Improving a nanobody against an Aha1-like domain

The target is the activator of Hsp90 ATPase homologue 1/2-like C-terminal domain-containing protein from a Candidatus Lokiarchaeota archaeon.

Target sequence: MPKIAGNIKIETNPEKIYNILTDGEQTVKWNPIVNEITVLEEHKYLLKSTIGDMTINKIESVKDVYIKWRMEQSDLHSMGYILEEKLPISKVELWVEFEDKKFKKQFKEAANLTLEGLKKYIDYIEAGGNILEYKKQ

Starting nanobody, numbered sequentially along the chain: QVQLVESGGGLVQAGDSLRLSCAASGRTSDVESIGWFRQAPGKERERVASIKKSDGSTDYADSVKGRFTISRDNAKRTLYLQMNTLKPEDTAVYYCAAFSKYGRFYWGQGTQVTVSS

This is the structural model for those sequences.
């Protein structure tokens, strides 16, 4: 199964990043790939995104370290975030596993946009921004 | 595929020490780090301590720093967690886990540690 990964450095602690990432409903606020989100069950969501509609389900997590999502009705199979504290920053890796390798470039670009969107959102919050007023780019 | 089996859990008193062991078998060439994790009733699973394969560097949760020591015997393919000065809040199921590329965690079955006051 084809795989890609990207990473980014964010000037905050892993706990703040983890709390944002594990809140699937919040994703639409910061992730430029996600257009709409619907809560289906606890930790299960329907996403409308620039790379297709899909159901996502949090299947594994370790507090402040790791989150894994399983995707259905998509060429995306699974994805996850790995958080590493490197004071004063955290390193965030996003990996993606998918079916057809022809989508490798598209999904790598989407992963990079996702990581950049996450960083922009968190930087805004760390600068004292009001989450209710945030507009993602 | 790596397989992990924990042992050494039990019921102890506050202030006691306990040593956990984790035997690793199978293919370990993909493993980037190995560590101890725990889950208390009603709480999320959390990292306790880990060792990176690449440089042997260790990482500890703040709650266990100075009390717990992770170590590895490569010849025996065994990971240890020395737990000193145990507290009731250390009560949990302790898991050995290996982390591989692309966020793959391989988990042991867990061993219960119960610390009574």
């Amino acid at each position: 199964m084809p795989k890609i990964a990207g990473n980014i450095k964010i000037e905050t602690n892993p706990e703040k990043i983890y709390n944002i990432l594990t809140d699937g409903e919040q994703t639409v606020k910061w992730n430029p790939i996600v257009n709409e989100i619907t809560v289906l069950e606890e930790h299960k969501y329907l996403l409308k995104s620039t790379i297709g509609d899909m159901t996502i389900n949090k299947i594994e997590s370790v507090k402040d370290v790791y989150i894994k999502w399983r995707m259905e009705q998509s060429d995306l199979h699974s994805m996850g975030y790995i958080l590493e504290e490197k004071l004063p920053i955290s390193k965030v890796e996003l990996w993606v596993e998918f079916e057809d390798k022809k989508f490798k470039k598209q999904f790598k670009e989407a992963a990079n946009l996702t990581l950049e969107g996450l960083k922009k959102y968190i930087d805004y919050i760390e600068a004292g921004g009001n989450i209710l007023e945030y507009k993602k780019q | 595929q790596v397989q992990l089996v924990e042992s050494g859990g039990g019921l102890v008193q506050a202030g006691d020490s306990l040593r956990l062991s984790c035997a690793a078998s199978g293919r370990t060439s993909d493993v980037e780090s190995i560590g101890w994790f725990r889950q208390a009733p009603g709480k999320e699973r959390e990292r306790v301590a880990s060792i990176k394969k690449s440089d042997g560097s260790t990482d500890y949760a703040d709650s266990v720093k100075g009390r717990f020591t992770i170590s590895r015997d490569n010849a025996k393919r065994t990971l240890y967690l020395q737990m000193n000065t145990l507290k009731p809040e250390d009560t949990a199921v302790y898991y050995c886990a290996a982390f591989s590329k692309y966020g793959r965690f391989y988990w042991g079955q867990g061993t219960q540690v119960t610390v009574s006051s």

Every structure here is computed, and every verdict on binding is a prediction drawn from those structures, not a measurement.

Problem. The first candidate changes the nanobody's Lys52 to Asn and Gly103 to Phe. Lys52, in CDR2, forms a salt bridge with the target's Glu84, while Gly103, in CDR3, hydrogen-bonds through its backbone to the target's Tyr66. Is this candidate predicted to hold onto the target as well as before?

Solution. No, it is predicted to hold on less well, and no reliable bound arrangement emerges. Asparagine lacks the charge for a salt bridge, but with two mutations made together we cannot assign the blame.

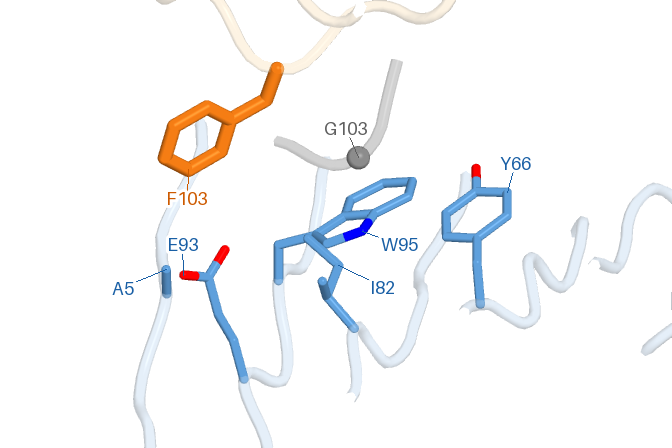
Gly103 to Phe is overlaid on the earlier pose near the target's Tyr66, Ile82 and Trp95, with the old side chain gray, the new one orange and target residues blue. The close-ups each come from a single predicted structure, whose polar contacts are dashed; the discussion ignores those that don't recur across predictions.

Problem. The nanobody's Phe105, in CDR3, rests against the target's Tyr66. Is the modelled binder improved by Phe105 to Tyr?

Solution. It appears not; predicted binding worsens sharply, and the placement of the nanobody becomes uncertain. Only a hydroxyl has been added, so this spot may tolerate little departure from phenylalanine's shape and nonpolar character.

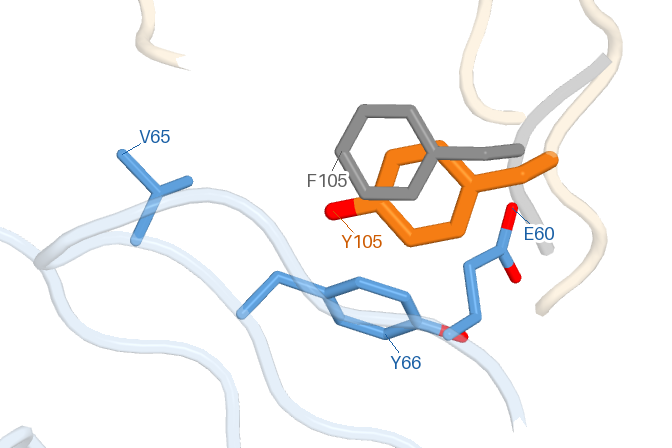
Phe105 to Tyr is overlaid on the earlier pose beside the target's Glu60, Val65 and Tyr66.

Problem. Gly56, in the nanobody's CDR2, has no lasting contact with the target. Might a candidate with Gly56 to Asp be expected to bind more poorly?

Solution. Yes, much poorer binding is expected, with no dependable pose. The contacts do not explain this. Glycine permits backbone angles that other residues resist, so perhaps the loop needs that freedom.

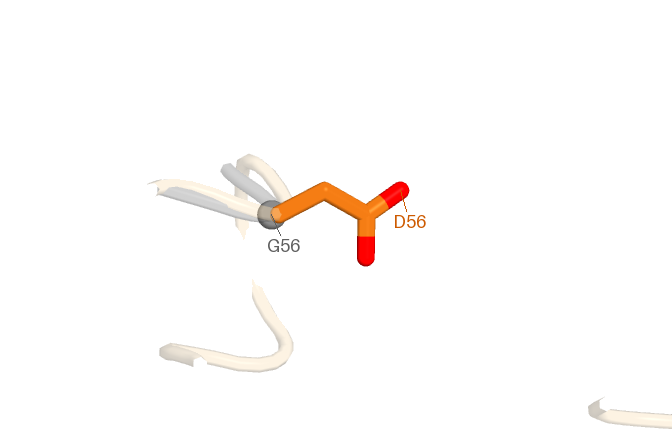
Gly56 to Asp is overlaid on the earlier pose, with no target residue near enough to draw.

Problem. In CDR3, Tyr102 lies against the target's Lys3 and Trp95, and Phe105 against its Tyr66. Does combining Tyr102 to Trp with Phe105 to Lys hurt predicted binding?

Solution. Yes, it hurts greatly, and the complex is no longer modelled with confidence. One mutation enlarges a ring and the other replaces a ring with a charged chain. Either could disturb the packing.

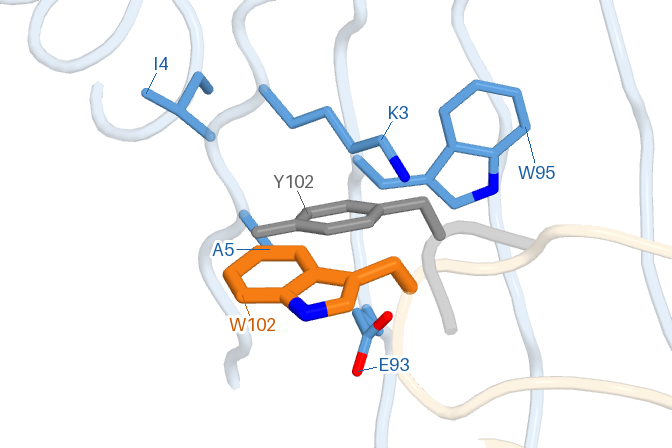
Tyr102 to Trp is shown with the target's Lys3, Ala5, Glu93 and Trp95.

Problem. Take Tyr102 to Met alone, giving up the ring that touches the target's Lys3 and Trp95. Relative to the best design so far, still the starting nanobody, is this a tighter or a looser predicted binder?

Solution. Far looser, in the prediction. Methionine is flexible and hydrophobic but apparently no substitute for tyrosine here. Without a trustworthy pose, we cannot say what it touches.

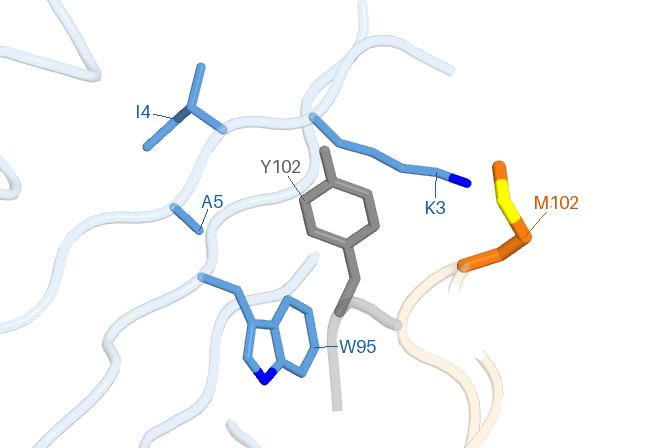
Tyr102 to Met is overlaid on the earlier pose near the target's Lys3, Ala5 and Trp95.

Problem. The nanobody's Phe99, also in CDR3, contacts the target's Ile82, and Phe105 contacts its Tyr66. With Phe99 to Leu and Phe105 to Tyr, should the candidate hold on as well as before?

Solution. No, it is predicted to hold on far less well and finds no convincing pose. Phe105 to Tyr is already very damaging alone, so we learn little about leucine at 99.

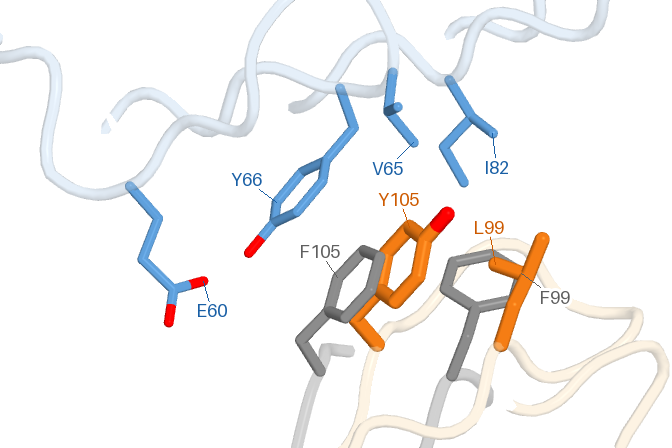
Phe105 to Tyr and Phe99 to Leu are shown with the target's Glu60, Val65, Tyr66 and Ile82.

Problem. Tyr102 to Ile sets a branched hydrocarbon where the ring meets the target's Lys3 and Trp95. Does this improve the modelled binder?

Solution. It appears not; predicted binding worsens and the pose is uncertain. Isoleucine branches close to the backbone, which may sit awkwardly in this part of the loop.

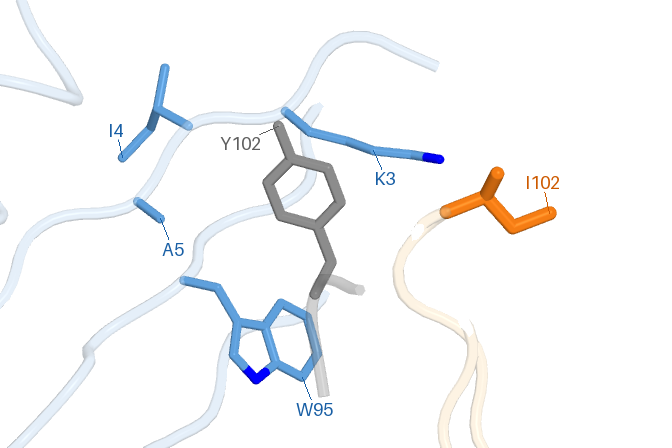
Tyr102 to Ile is overlaid on the earlier pose near the target's Lys3, Ile4 and Trp95.

Problem. Lys52 to Arg keeps the positive charge that pairs with the target's Glu84, and Phe105 to Leu keeps a nonpolar group where the ring meets its Tyr66. Might the two together be expected to bind more poorly?

Solution. Yes, far poorer binding is expected, and no bound arrangement is reliable. Conservative mutations still alter shape. Every candidate lacking Phe105 has fared badly, which casts suspicion on the leucine without clearing the arginine.

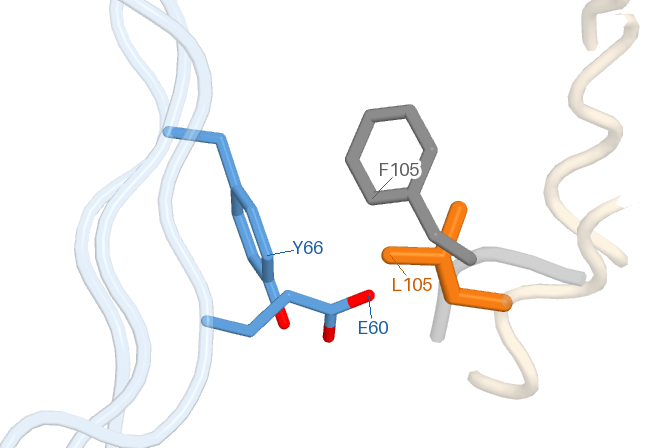
Phe105 to Leu is overlaid on the earlier pose beside the target's Glu60 and Tyr66.

Problem. Tyr102 to Val offers a shorter side chain in place of the ring against the target's Lys3 and Trp95. Does it hurt predicted binding?

Solution. Yes, it hurts, again leaving the pose in doubt. Like isoleucine, valine may restrict the backbone while failing to replace the ring's contacts.

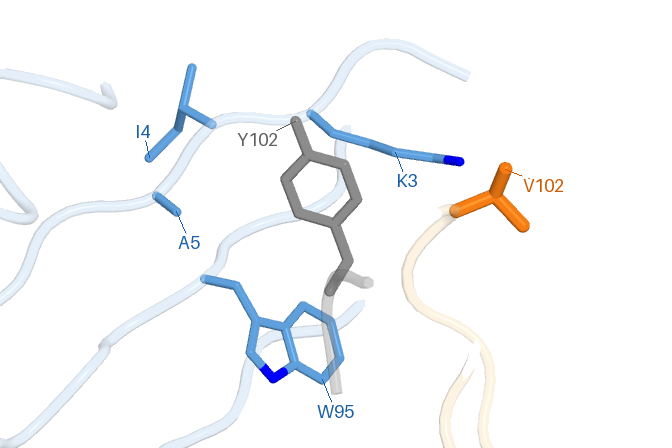
Tyr102 to Val is overlaid on the earlier pose near the target's Lys3, Ala5 and Trp95.

Problem. Now consider Gly103 to Phe alone, at the residue whose backbone bonds to the target's Tyr66. Relative to the best design so far, is the predicted binding tighter or looser?

Solution. Much looser, with no credible pose. The loop as it stands, with Phe99 and Tyr102 nearby, may be unable to accommodate this ring. None of the mutations up to here is carried forward.

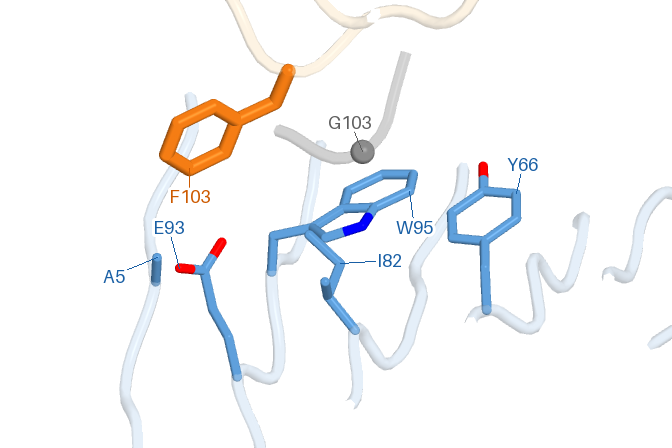
Gly103 to Phe is overlaid on the earlier pose among the target's Ala5, Tyr66, Ile82, Glu93 and Trp95.

Problem. Phe99 to Leu changes the side chain on the target's Ile82, while Tyr102 to Gly removes the one on its Lys3 and Trp95. Is this candidate predicted to hold on as well as before?

Solution. Yes, and it is predicted to hold even better, so both mutations are kept. Leu99 still touches Ile82, and the backbone of Gly102 now hydrogen-bonds to Lys3. The nanobody's Arg104 also no longer sits close to the like charge of Lys3. Glycine may let the loop settle in a way the larger replacements cannot, though neither mutation can be credited alone.

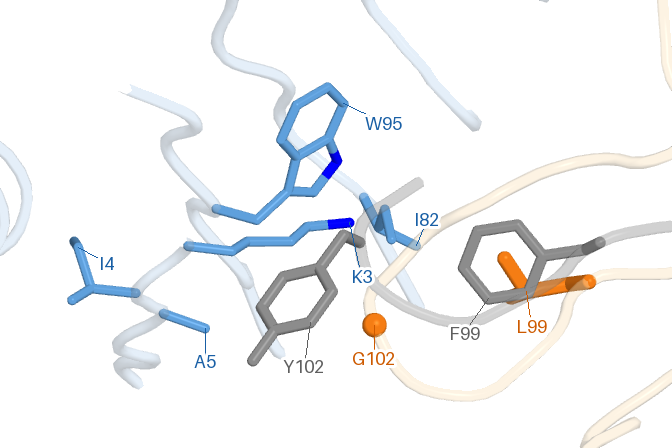
Tyr102 to Gly and Phe99 to Leu are shown with the target's Lys3, Ile82 and Trp95.

Problem. In this new best design so far, Gly103 only grazes the target's Lys3, Tyr66, Ile82 and Trp95. Is the modelled binder improved by Gly103 to Tyr?

Solution. It appears so, and Tyr103 is kept. Its ring lies against the target's Ala5, Ile82, Glu93 and Trp95, all on strands, and it hydrogen-bonds to Glu93. Why does tyrosine help where phenylalanine did not? The smaller residues at 99 and 102 may have made room, and the hydroxyl offers a polar partner for the glutamate. These candidates cannot separate the two explanations.

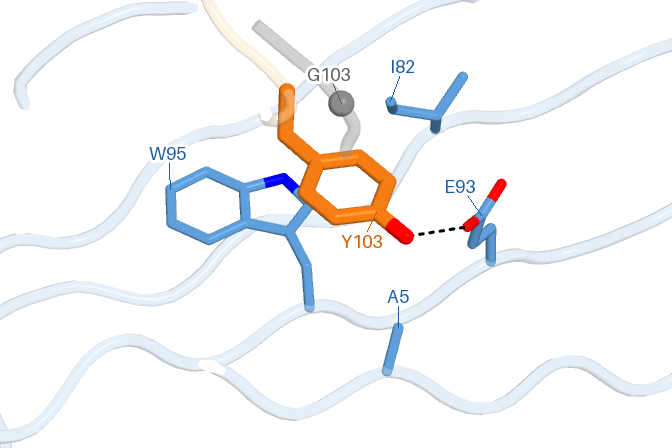
Gly103 to Tyr is shown with the target's Ala5, Ile82, Glu93 and Trp95.

Problem. Tyr103 now covers those four target residues and bonds to Glu93. Might Tyr103 to Met be expected to bind more poorly?

Solution. Yes, poorer binding is expected, so tyrosine stays. Methionine touches the same four residues but loses the hydrogen bond. A close approach between the nanobody's Lys52 and the target's like-charged Lys86 also disappears, without rescuing the result. Filling the space seems insufficient; the flat ring, the hydroxyl or both probably matter.

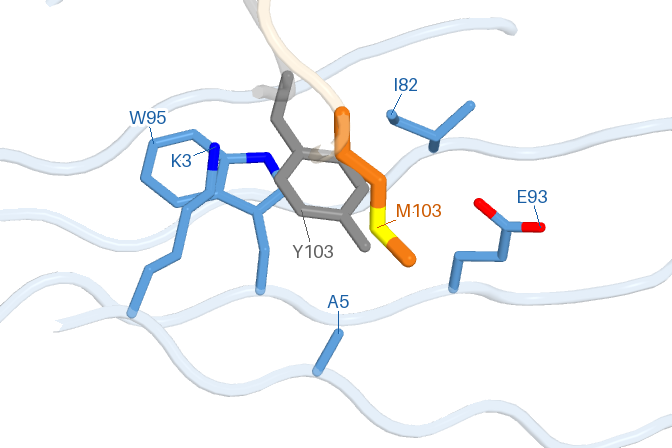
Tyr103 to Met is shown with the target's Lys3, Ala5, Ile82, Glu93 and Trp95.

Problem. The nanobody's Gly102 hydrogen-bonds through its backbone to the target's Lys3. Does Gly102 to Lys hurt predicted binding?

Solution. Yes, it hurts, and glycine stays. The backbone bond survives, so the contacts do not explain the decline. A positive charge near Lys3, or reduced backbone freedom, could be responsible.

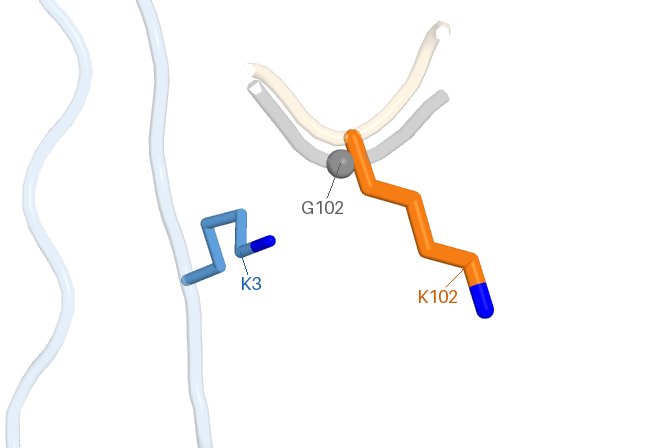
Gly102 to Lys is shown beside the target's Lys3.

Problem. Glu32, in the nanobody's CDR1, has no persistent contact with the target. Relative to the best design so far, does Glu32 to Arg give a tighter or a looser predicted binder?

Solution. Tighter, in the prediction, and the mutation is kept. Arg32 forms a salt bridge with the target's Glu93. The charge reversal probably turns a residue that would repel this glutamate into one that can reach and attract it.

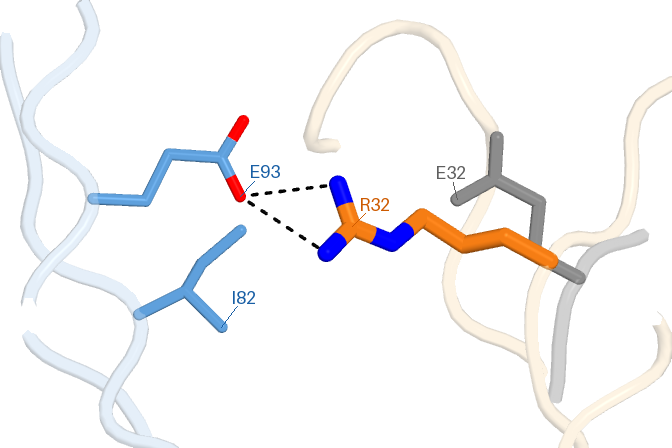
Glu32 to Arg is shown with the target's Ile82 and Glu93.

Problem. The nanobody's Leu99 rests on the target's Ile82. With Leu99 to Ile, should the candidate hold on as well as before?

Solution. No, it is predicted to hold on less well, so leucine stays. Ile99 scarcely reaches Ile82, and Tyr103 loses both its backbone hydrogen bond to the target's Tyr66 and its bond to Glu93. Moving the branch nearer the backbone seems to weaken local packing and shift the loop.

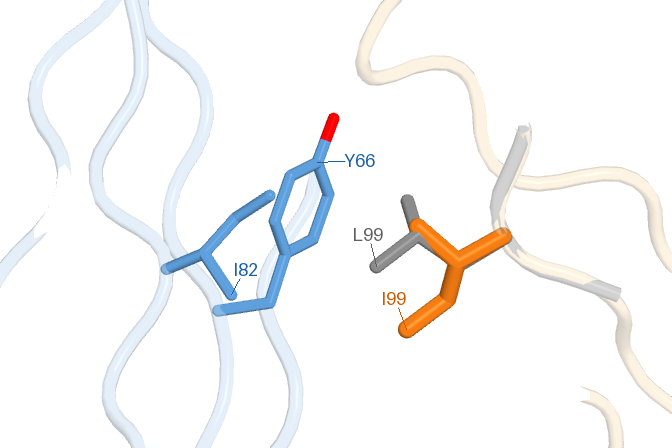
Leu99 to Ile is shown with the target's Tyr66 and Ile82.

The best design overall carries Glu32 to Arg, Phe99 to Leu, Tyr102 to Gly and Gly103 to Tyr. It is predicted to bind far better than the starting nanobody, with a confidently modelled interface.

Final sequence: QVQLVESGGGLVQAGDSLRLSCAASGRTSDVRSIGWFRQAPGKERERVASIKKSDGSTDYADSVKGRFTISRDNAKRTLYLQMNTLKPEDTAVYYCAALSKGYRFYWGQGTQVTVSS

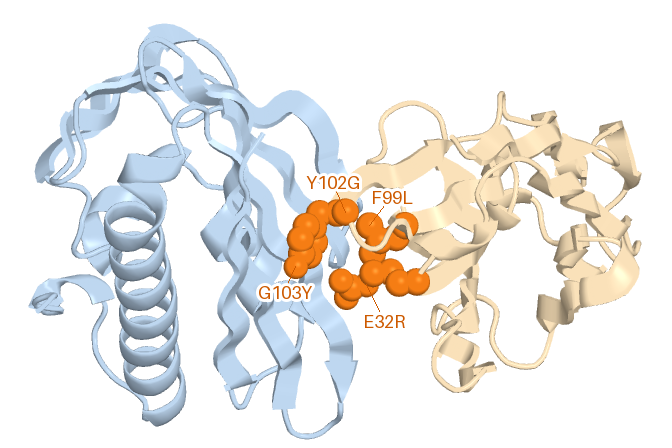
The final complex has the target in pale blue and the nanobody in pale orange, with side chains that differ from the start as orange spheres.

What, then, does this target want? The predictions favor nonpolar packing on its strands, supported by hydrogen bonds and positive charges. In the nanobody's CDR3, that means leucine at 99 on the target's Ile82, glycine at 102 bonding to Lys3, and phenylalanine at 105 on Tyr66. With Leu99 and Gly102 in place, they favor tyrosine at 103, covering Ile82 and Trp95 and bonding to Glu93 and Tyr66. The nanobody's Arg32 and Lys52 complement the target's Glu93 and Glu84.

The framework supplies the rest of the modelled interface, though no candidate tests it. The nanobody's Phe37 and Trp107 rest on the target's Val62, with Trp107 also bonding to Glu60. Its Glu44 bonds to the target's Tyr18, Arg45 pairs backbones with Lys63, and Arg47 lies against Val65.

The predictions argue against replacing Phe105, and against aspartate at 56, isoleucine at 99, methionine at 103, and aliphatic or lysine side chains at 102. They also disfavor phenylalanine at 103 while the original rings remain at 99 and 102, so a side chain is best judged together with its neighbors.